Researcher: The target is the fungal small ribosomal subunit protein bS6m: MPLYELIGIVRPGKIAEVREIAKTTSTLILNAGGVIRGITNWGTFLLPSPQRRHNAVYHFGHHFIVRFDSSSRTQHAVRRTLGLDPRMIRYSVVKMGSTLDEIKDVAGKAEWAPRPGKI

The starting nanobody, numbered sequentially along its chain, is: QVKLQESGGGLVQPGGSLRLSCASSVPLLMFPILGWYRQAPGKQRELVAGITGYTDTDYADSVKGRFTISRDDAKNTVFLQMNSLTTEDTAVYYCNARSPFPDDRYNYWGQGTQVTVSS

In silico complex, binder last:
Amino acid sequence: MPLYELIGIVRPGKIAEVREIAKTTSTLILNAGGVIRGITNWGTFLLPSPQRRHNAVYHFGHHFIVRFDSSSRTQHAVRRTLGLDPRMIRYSVVKMGSTLDEIKDVAGKAEWAPRPGKI
Amino acid sequence: QVKLQESGGGLVQPGGSLRLSCASSVPLLMFPILGWYRQAPGKQRELVAGITGYTDTDYADSVKGRFTISRDDAKNTVFLQMNSLTTEDTAVYYCNARSPFPDDRYNYWGQGTQVTVSS
Repeated sequence: MPLYELIGIVRPGKIAEVREIAKTTSTLILNAGGVIRGITNWGTFLLPSPQRRHNAVYHFGHHFIVRFDSSSRTQHAVRRTLGLDPRMIRYSVVKMGSTLDEIKDVAGKAEWAPRPGKI
Repeated sequence: QVKLQESGGGLVQPGGSLRLSCASSVPLLMFPILGWYRQAPGKQRELVAGITGYTDTDYADSVKGRFTISRDDAKNTVFLQMNSLTTEDTAVYYCNARSPFPDDRYNYWGQGTQVTVSS
């Protein structure tokens, strides 16, 4: 089962929206037989450029990361669900690997550096 | 244009301490991923310390307990407090700031500051 990393930016102001989106995403993955390795909450950061969504302009967004194992079909369902959510400013899903050797030592907590057990 | 400038390096005796600073020309709030790297002569650049989000820190095993990374968003500065230095810590130290999105071009490095631990 391939390993994916989702990074999402949610409109700021209500932490409950971030929790709901993360819960909805996780539930979709789990119900399809996937695995959640971890959810990382970075918090609200300044966007490199202001983003317009539904007649509002956002200068900040709440960043969260989900690492999960799933089928490609499930990963596409996650992307569709997030793409339809008006609370999402931006998201990206990247395949981190598909073979046991590529994914066996990847931590659930998002890290900057790829080194095992280090940053 | 984003510029990162390190300072605070120099010559120090084993067991001594140094505090490195990395000043950013733009708000640090743009950067959910910040780190310090080092490169000794003839070696590859290695991650020393990272901070993701506001408070989530991680360290290379060789510096854990001796080094502390911090960010001061009001001063737009990242710090590395280095205690109990040994000759193995001799290197050029680099500050790094980047975006977590793989399709973003925001990956900035400073020019480095030399740290030399010698009796």

Modeller: Every structure and binding outcome here is a prediction, with no affinity measurement behind it.

Researcher: What happens when the binder has arginine in place of Met30 in CDR1, with leucine in place of Arg98 and aspartate in place of Phe101 in CDR3?

Modeller: The variant ranks worse than the starting design, which remains the reference. Phe101 lies against the target's Ile7, Ile9, Arg90, Tyr91 and Ser92, whereas aspartate finds no stable partner, and the binder shifts. Leu98 gives up target Trp112, while Arg30 keeps methionine's neighbours. Removing a ring from a partly hydrophobic patch is a plausible cost, though the mutations aren't separated.

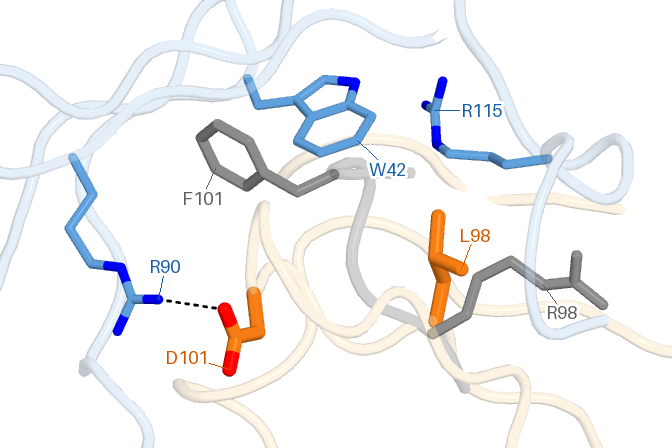
Aspartate in place of Phe101 and leucine in place of Arg98 near target Trp42 and Arg90, with the old binder laid onto the new pose, old side chains gray, new ones orange and target residues blue. In every panel, a dashed line is a polar contact in that particular model; the description keeps to bonds found in a majority of the models.

Researcher: And leucine in place of Ile33, in CDR1?

Modeller: Predicted affinity falls. Both isomers touch the target's Trp42 and Trp112, so the contacts don't explain it. Isoleucine's branching may fit those rings better.

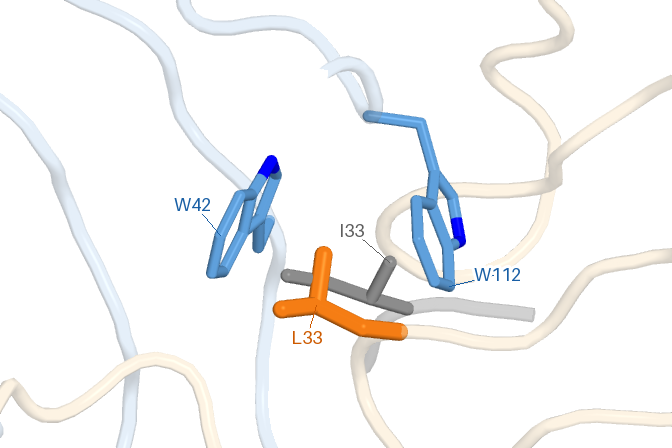
Leucine in place of Ile33, beside target Trp42 and Trp112.

Researcher: What about threonine in place of Asp104, in CDR3?

Modeller: It is predicted to weaken binding. Neither residue holds a steady contact with the target. Elsewhere, binder Pro27 leaves target Leu46, but the cause of the decline is unclear.

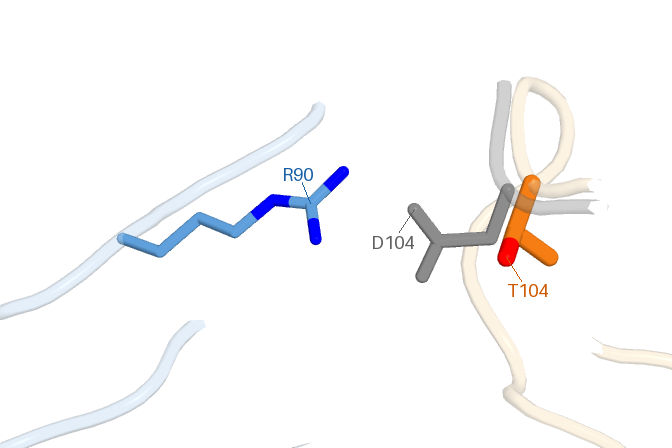
Threonine in place of Asp104, with target Arg90.

Researcher: How does serine in place of Arg98 fare?

Modeller: It ranks about the same, so the reference stays. Arginine rests on target Trp112, while the much shorter serine only grazes that residue and Pro114. The long, charged side chain seems dispensable here.

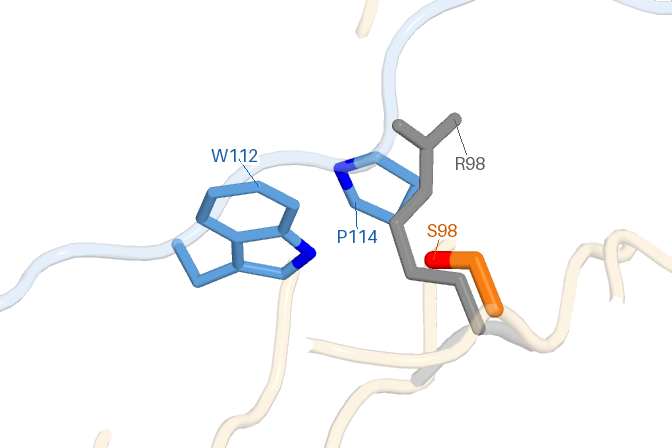
Serine in place of Arg98, near target Trp112 and Pro114.

Researcher: Suppose arginine in place of Met30 comes with leucine in place of Ile33?

Modeller: Predicted affinity falls sharply. Leu33 still meets both target tryptophans, but Arg30 touches only target Leu46, where methionine also reaches Pro48. Since Leu33 alone costs less, arginine appears to add to the damage, perhaps because its charge suits this nonpolar spot poorly.

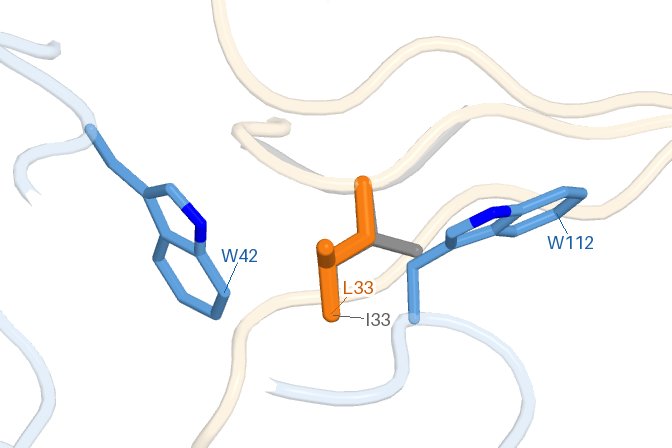
Leucine in place of Ile33 in the double variant, with target Trp42 and Trp112.

Researcher: What of glutamine in place of Tyr54 and serine in place of Asp56, in CDR2, plus tyrosine in place of Arg98?

Modeller: That ranks worse. Gln54 stays against target Phe45, but a backbone hydrogen bond with target Trp42 replaces tyrosine's bond to the target's Thr44 backbone. Neutral Ser56 cannot keep the salt bridge to target Lys109, and Tyr98 sits on target Pro114 instead of Trp112. Any of these could contribute.

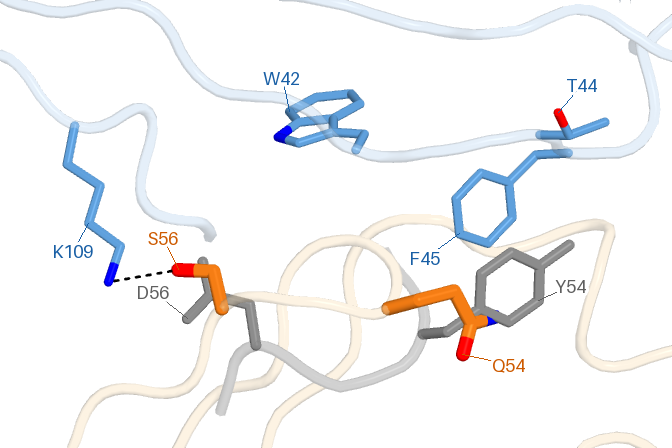
Glutamine in place of Tyr54 and serine in place of Asp56, with target Trp42, Thr44, Phe45 and Lys109.

Researcher: And serine in place of Pro32 in CDR1, with aspartate in place of Asn96 and phenylalanine in place of Tyr106 in CDR3?

Modeller: Together they are predicted to weaken binding greatly, and no reliable complex emerges. In the reference, Pro32 nestles against target Trp42 and Phe45, Tyr106 meets target Pro48, and Asn96 has no lasting contact. A flexible, polar serine may serve that aromatic patch badly, but its share is unknown.

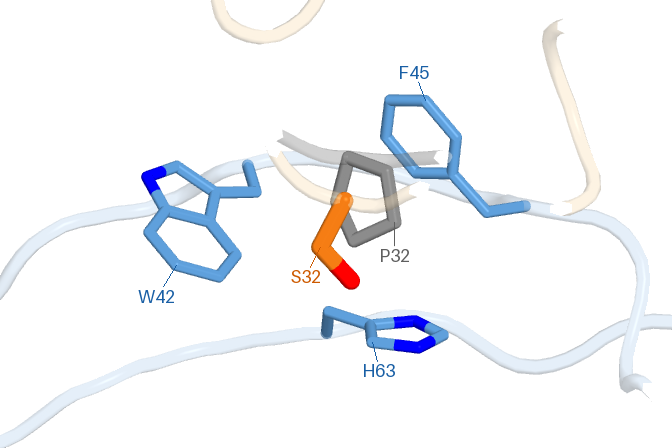
Serine in place of Pro32, laid onto the reference pose near target Trp42, Phe45 and His63.

Researcher: What about asparagine in place of Gly53, phenylalanine in place of Tyr54 and serine in place of Asn96?

Modeller: The variant ranks far worse, and its placement is uncertain. Gly53, in CDR2, skims target Trp42 and Phe45 in the reference, so a side chain might crowd them. Phenylalanine also lacks the hydroxyl with which tyrosine can bond to the target backbone. Neither explanation is tested alone.

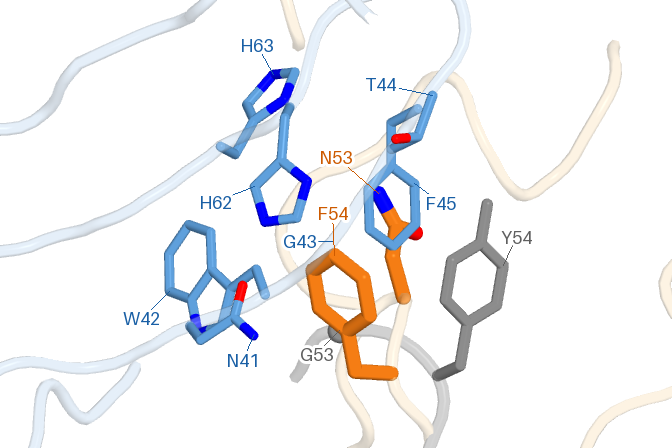
Phenylalanine in place of Tyr54 and asparagine in place of Gly53, laid onto the reference pose by target Trp42, Thr44 and Phe45.

Researcher: Take leucine in place of Pro27 and tyrosine in place of Phe31, in CDR1, with asparagine in place of Arg98.

Modeller: Predicted affinity falls steeply. In the reference, Pro27 touches target Leu46, Phe31 brushes target Phe45, and Arg98 meets target Trp112. The new complex is too uncertain to show what replaces those contacts.

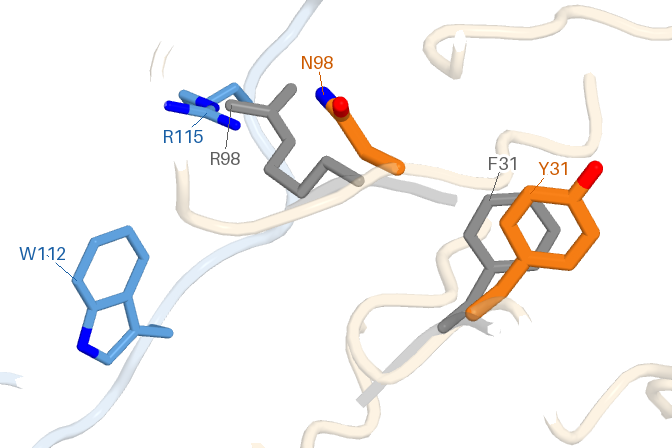
Asparagine in place of Arg98 and tyrosine in place of Phe31, with target Trp112 and Arg115.

Researcher: And valine in place of Pro27, tryptophan in place of Asp56 and asparagine in place of Arg98?

Modeller: This also ranks far worse, with no dependable binding geometry. Tryptophan adds bulk and cannot form aspartate's salt bridge to target Lys109. However, this variant and the previous one both lose Pro27 and gain Asn98, so the trouble could lie there.

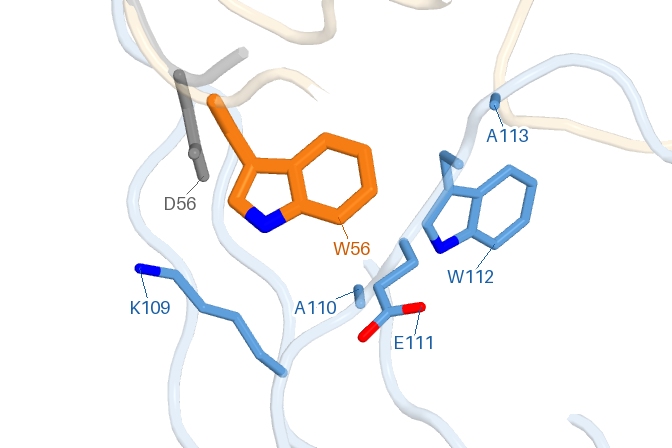
Tryptophan in place of Asp56, with the target stretch from Lys109 to Ala113.

Researcher: What does tryptophan in place of Met30 do alone?

Modeller: It is predicted to weaken binding severely, and the binder can't be placed with confidence. Flexible methionine fits against target Leu46 and Pro48, where a large, rigid ring may not. Arginine also seems unfavourable there, suggesting a preference for a moderately sized, uncharged side chain.

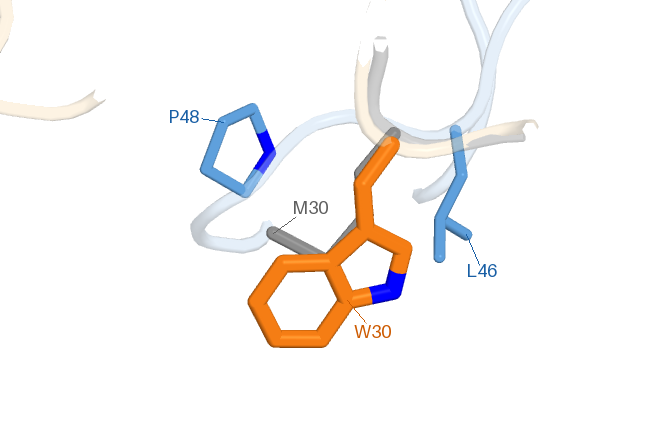
Tryptophan in place of Met30, with target Leu46 and Pro48.

Researcher: How about isoleucine in place of Gly50, phenylalanine in place of Thr52 and asparagine in place of Asp56, all in CDR2?

Modeller: The variant ranks better and becomes the reference. Phe52 lies on target Trp42 as threonine does, but offers a broader, aromatic surface. Asn56 trades the salt bridge for glancing contacts, and Ile50, like glycine, has no steady partner. The binder shifts, bringing its Leu29 against target Leu46 and Phe60. Better hydrophobic packing may be responsible, but the credit belongs to the set.

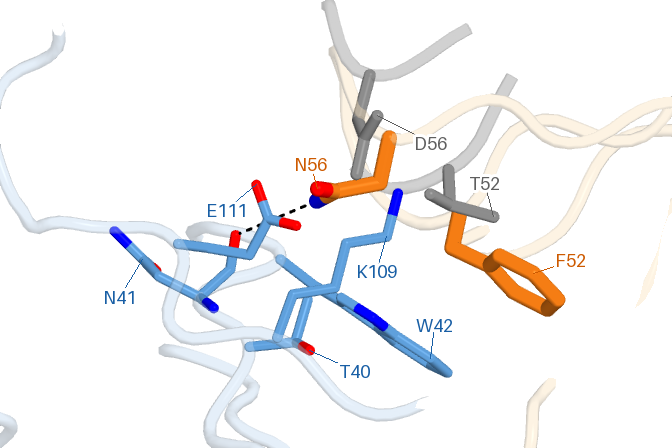
Asparagine in place of Asp56 and phenylalanine in place of Thr52, near target Thr40, Asn41, Trp42 and Lys109.

Researcher: On that background, what about lysine in place of Pro100 and tyrosine in place of Phe101, in CDR3?

Modeller: Predicted affinity falls a long way, leaving no trustworthy pose. In the reference, Pro100 touches target Ile7 and Trp42, and Phe101 covers the patch around target Ile7 and Ile9. Burying a charge or a hydroxyl there could be costly, as could loosening the loop.

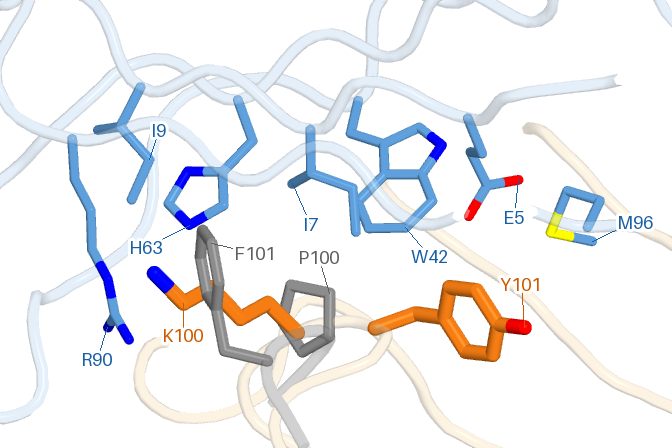
Tyrosine in place of Phe101 and lysine in place of Pro100, laid onto the reference pose near target Ile7, Ile9, Trp42 and Arg90.

Researcher: And tyrosine in place of Ser99, in the same loop?

Modeller: It is predicted to strengthen binding, and joins the reference. Serine makes no stable contact, whereas tyrosine reaches target Pro48 and His63 and hydrogen-bonds to the histidine. The pose adjusts, with binder Tyr37 meeting target Pro114. The new side chain probably fills unused space while supplying a polar partner.

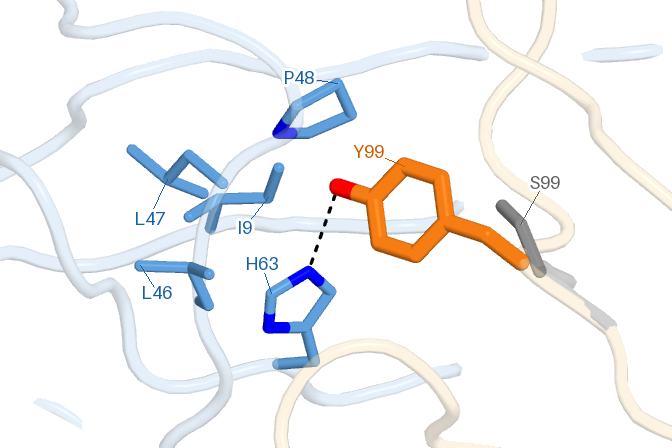
Tyrosine in place of Ser99 near target Pro48 and His63, with the old binder laid onto the new pose.

Researcher: What happens with tryptophan in place of Tyr99?

Modeller: It ranks far worse. Tryptophan keeps target Pro48 and the bond to target His63, and adds target Ile9 and Arg90. Yet it no longer packs against the histidine, and binder Thr57 and Arg98 lose hydrogen bonds to target Lys109 and Trp112. The larger ring may disturb the fit elsewhere.

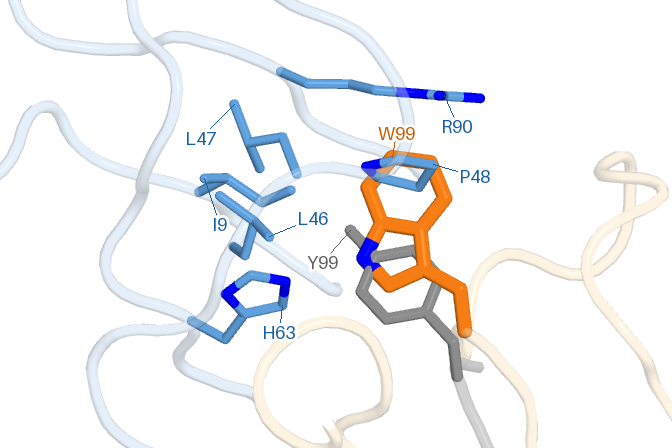
Tryptophan in place of Tyr99, among target Ile9, Pro48, His63 and Arg90.

Researcher: And lysine in place of Arg98?

Modeller: Predicted affinity is essentially unchanged, and the reference keeps arginine. Lysine preserves the charge but only brushes target Trp112, losing the hydrogen bond to its backbone. As with serine, arginine's contact appears to matter little.

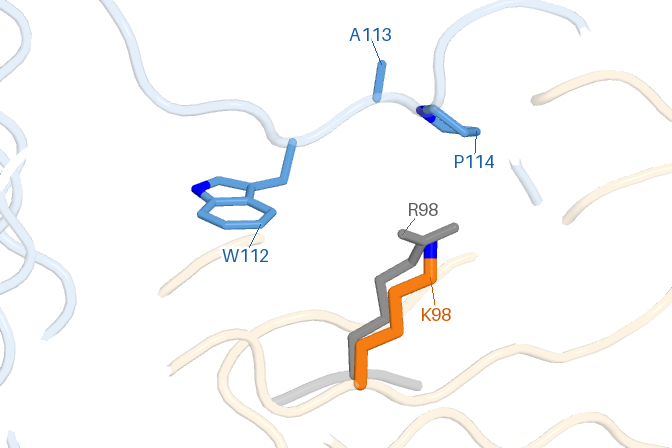
Lysine in place of Arg98, near target Trp112, Ala113 and Pro114.

Researcher: What about valine in place of Thr55 in CDR2, with serine in place of Asn107 in CDR3?

Modeller: Predicted affinity rises, and both mutations enter the reference. Neither position steadily touches the target before or after, and binder Phe52 and Tyr54 even lose some interactions. The contacts don't account for the gain; an effect on loop shape is one possibility.

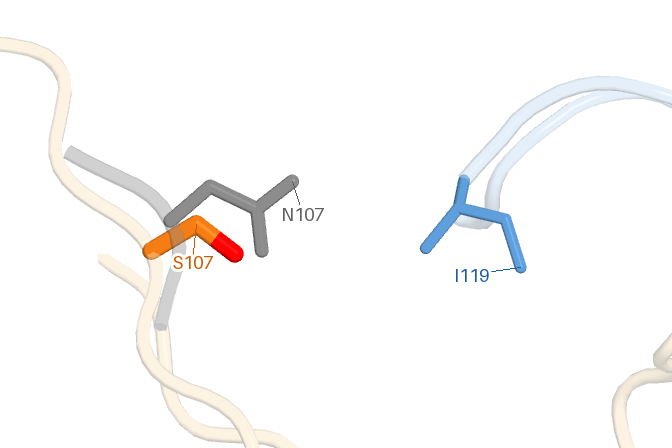
Serine in place of Asn107, with target Ile119.

Researcher: How do methionine in place of Leu29, in CDR1, and leucine in place of Gly53 fare?

Modeller: They rank far worse. Met29 keeps target Phe60 but loses the packing and backbone hydrogen bond with target Leu46. Leu53 presses on target Trp42 and Phe45, while the binder shifts and its Phe52 leaves that tryptophan. Crowding at position 53 would also fit the asparagine variant, though neither isolates it.

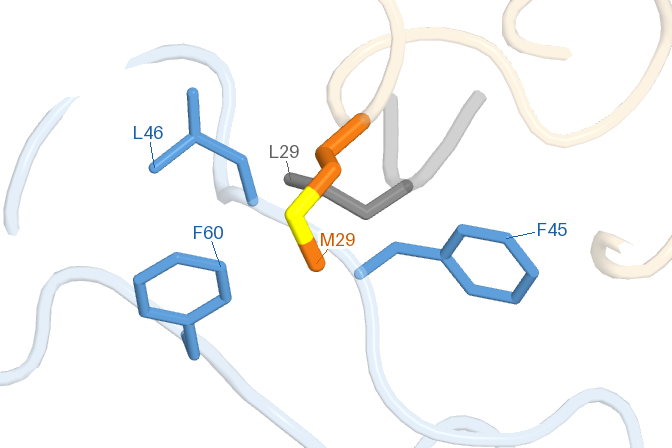
Methionine in place of Leu29, near target Phe45, Leu46 and Phe60.

Researcher: Which design comes out best overall?

Modeller: The current reference, which ranks far better than the start and has a confidently modelled interface. It carries Ile50, Phe52, Val55, Asn56, Tyr99 and Ser107: QVKLQESGGGLVQPGGSLRLSCASSVPLLMFPILGWYRQAPGKQRELVAIIFGYVNTDYADSVKGRFTISRDDAKNTVFLQMNSLTTEDTAVYYCNARYPFPDDRYSYWGQGTQVTVSS

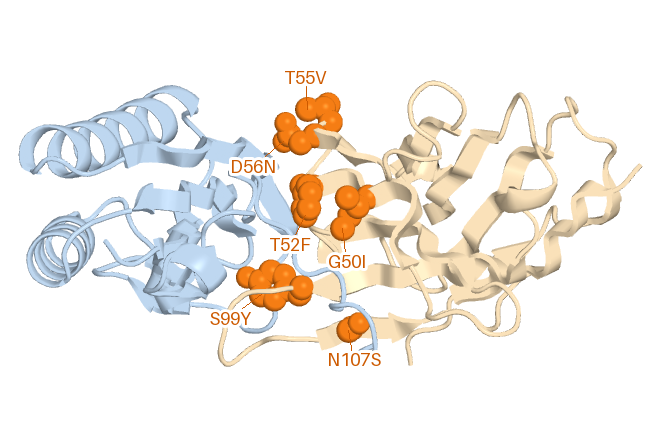
The whole final complex, with the target pale blue, the binder pale orange and side chains that differ from the start as orange spheres.

Researcher: So what does this target want from a binder?

Modeller: The predictions favour closely fitted nonpolar side chains, supported by hydrogen bonds to the target backbone. The binder's Pro32, Ile33, Phe52 and Pro100 gather around target Trp42, with Ile33 and Pro100 also meeting target Trp112. Binder Phe101 covers the patch at target Ile7 and Ile9, and binder Leu29 lies on target Leu46 and Phe60. Two binder tyrosines combine packing with hydrogen bonding: Tyr54 at target Thr44 and Phe45, and Tyr99, the only gain traced to a single mutation, at target Pro48 and His63.

They disfavour tryptophan at binder positions 30 and 99, leucine at 33 and threonine at 104, where the final design's aspartate forms a salt bridge with target Arg90. Less directly, combined mutations argue against charge at 30, 100 or 101, and for keeping Gly53. Position 98 tolerates serine or lysine. Added bulk appears useful only where it leaves the rest of the interface well seated.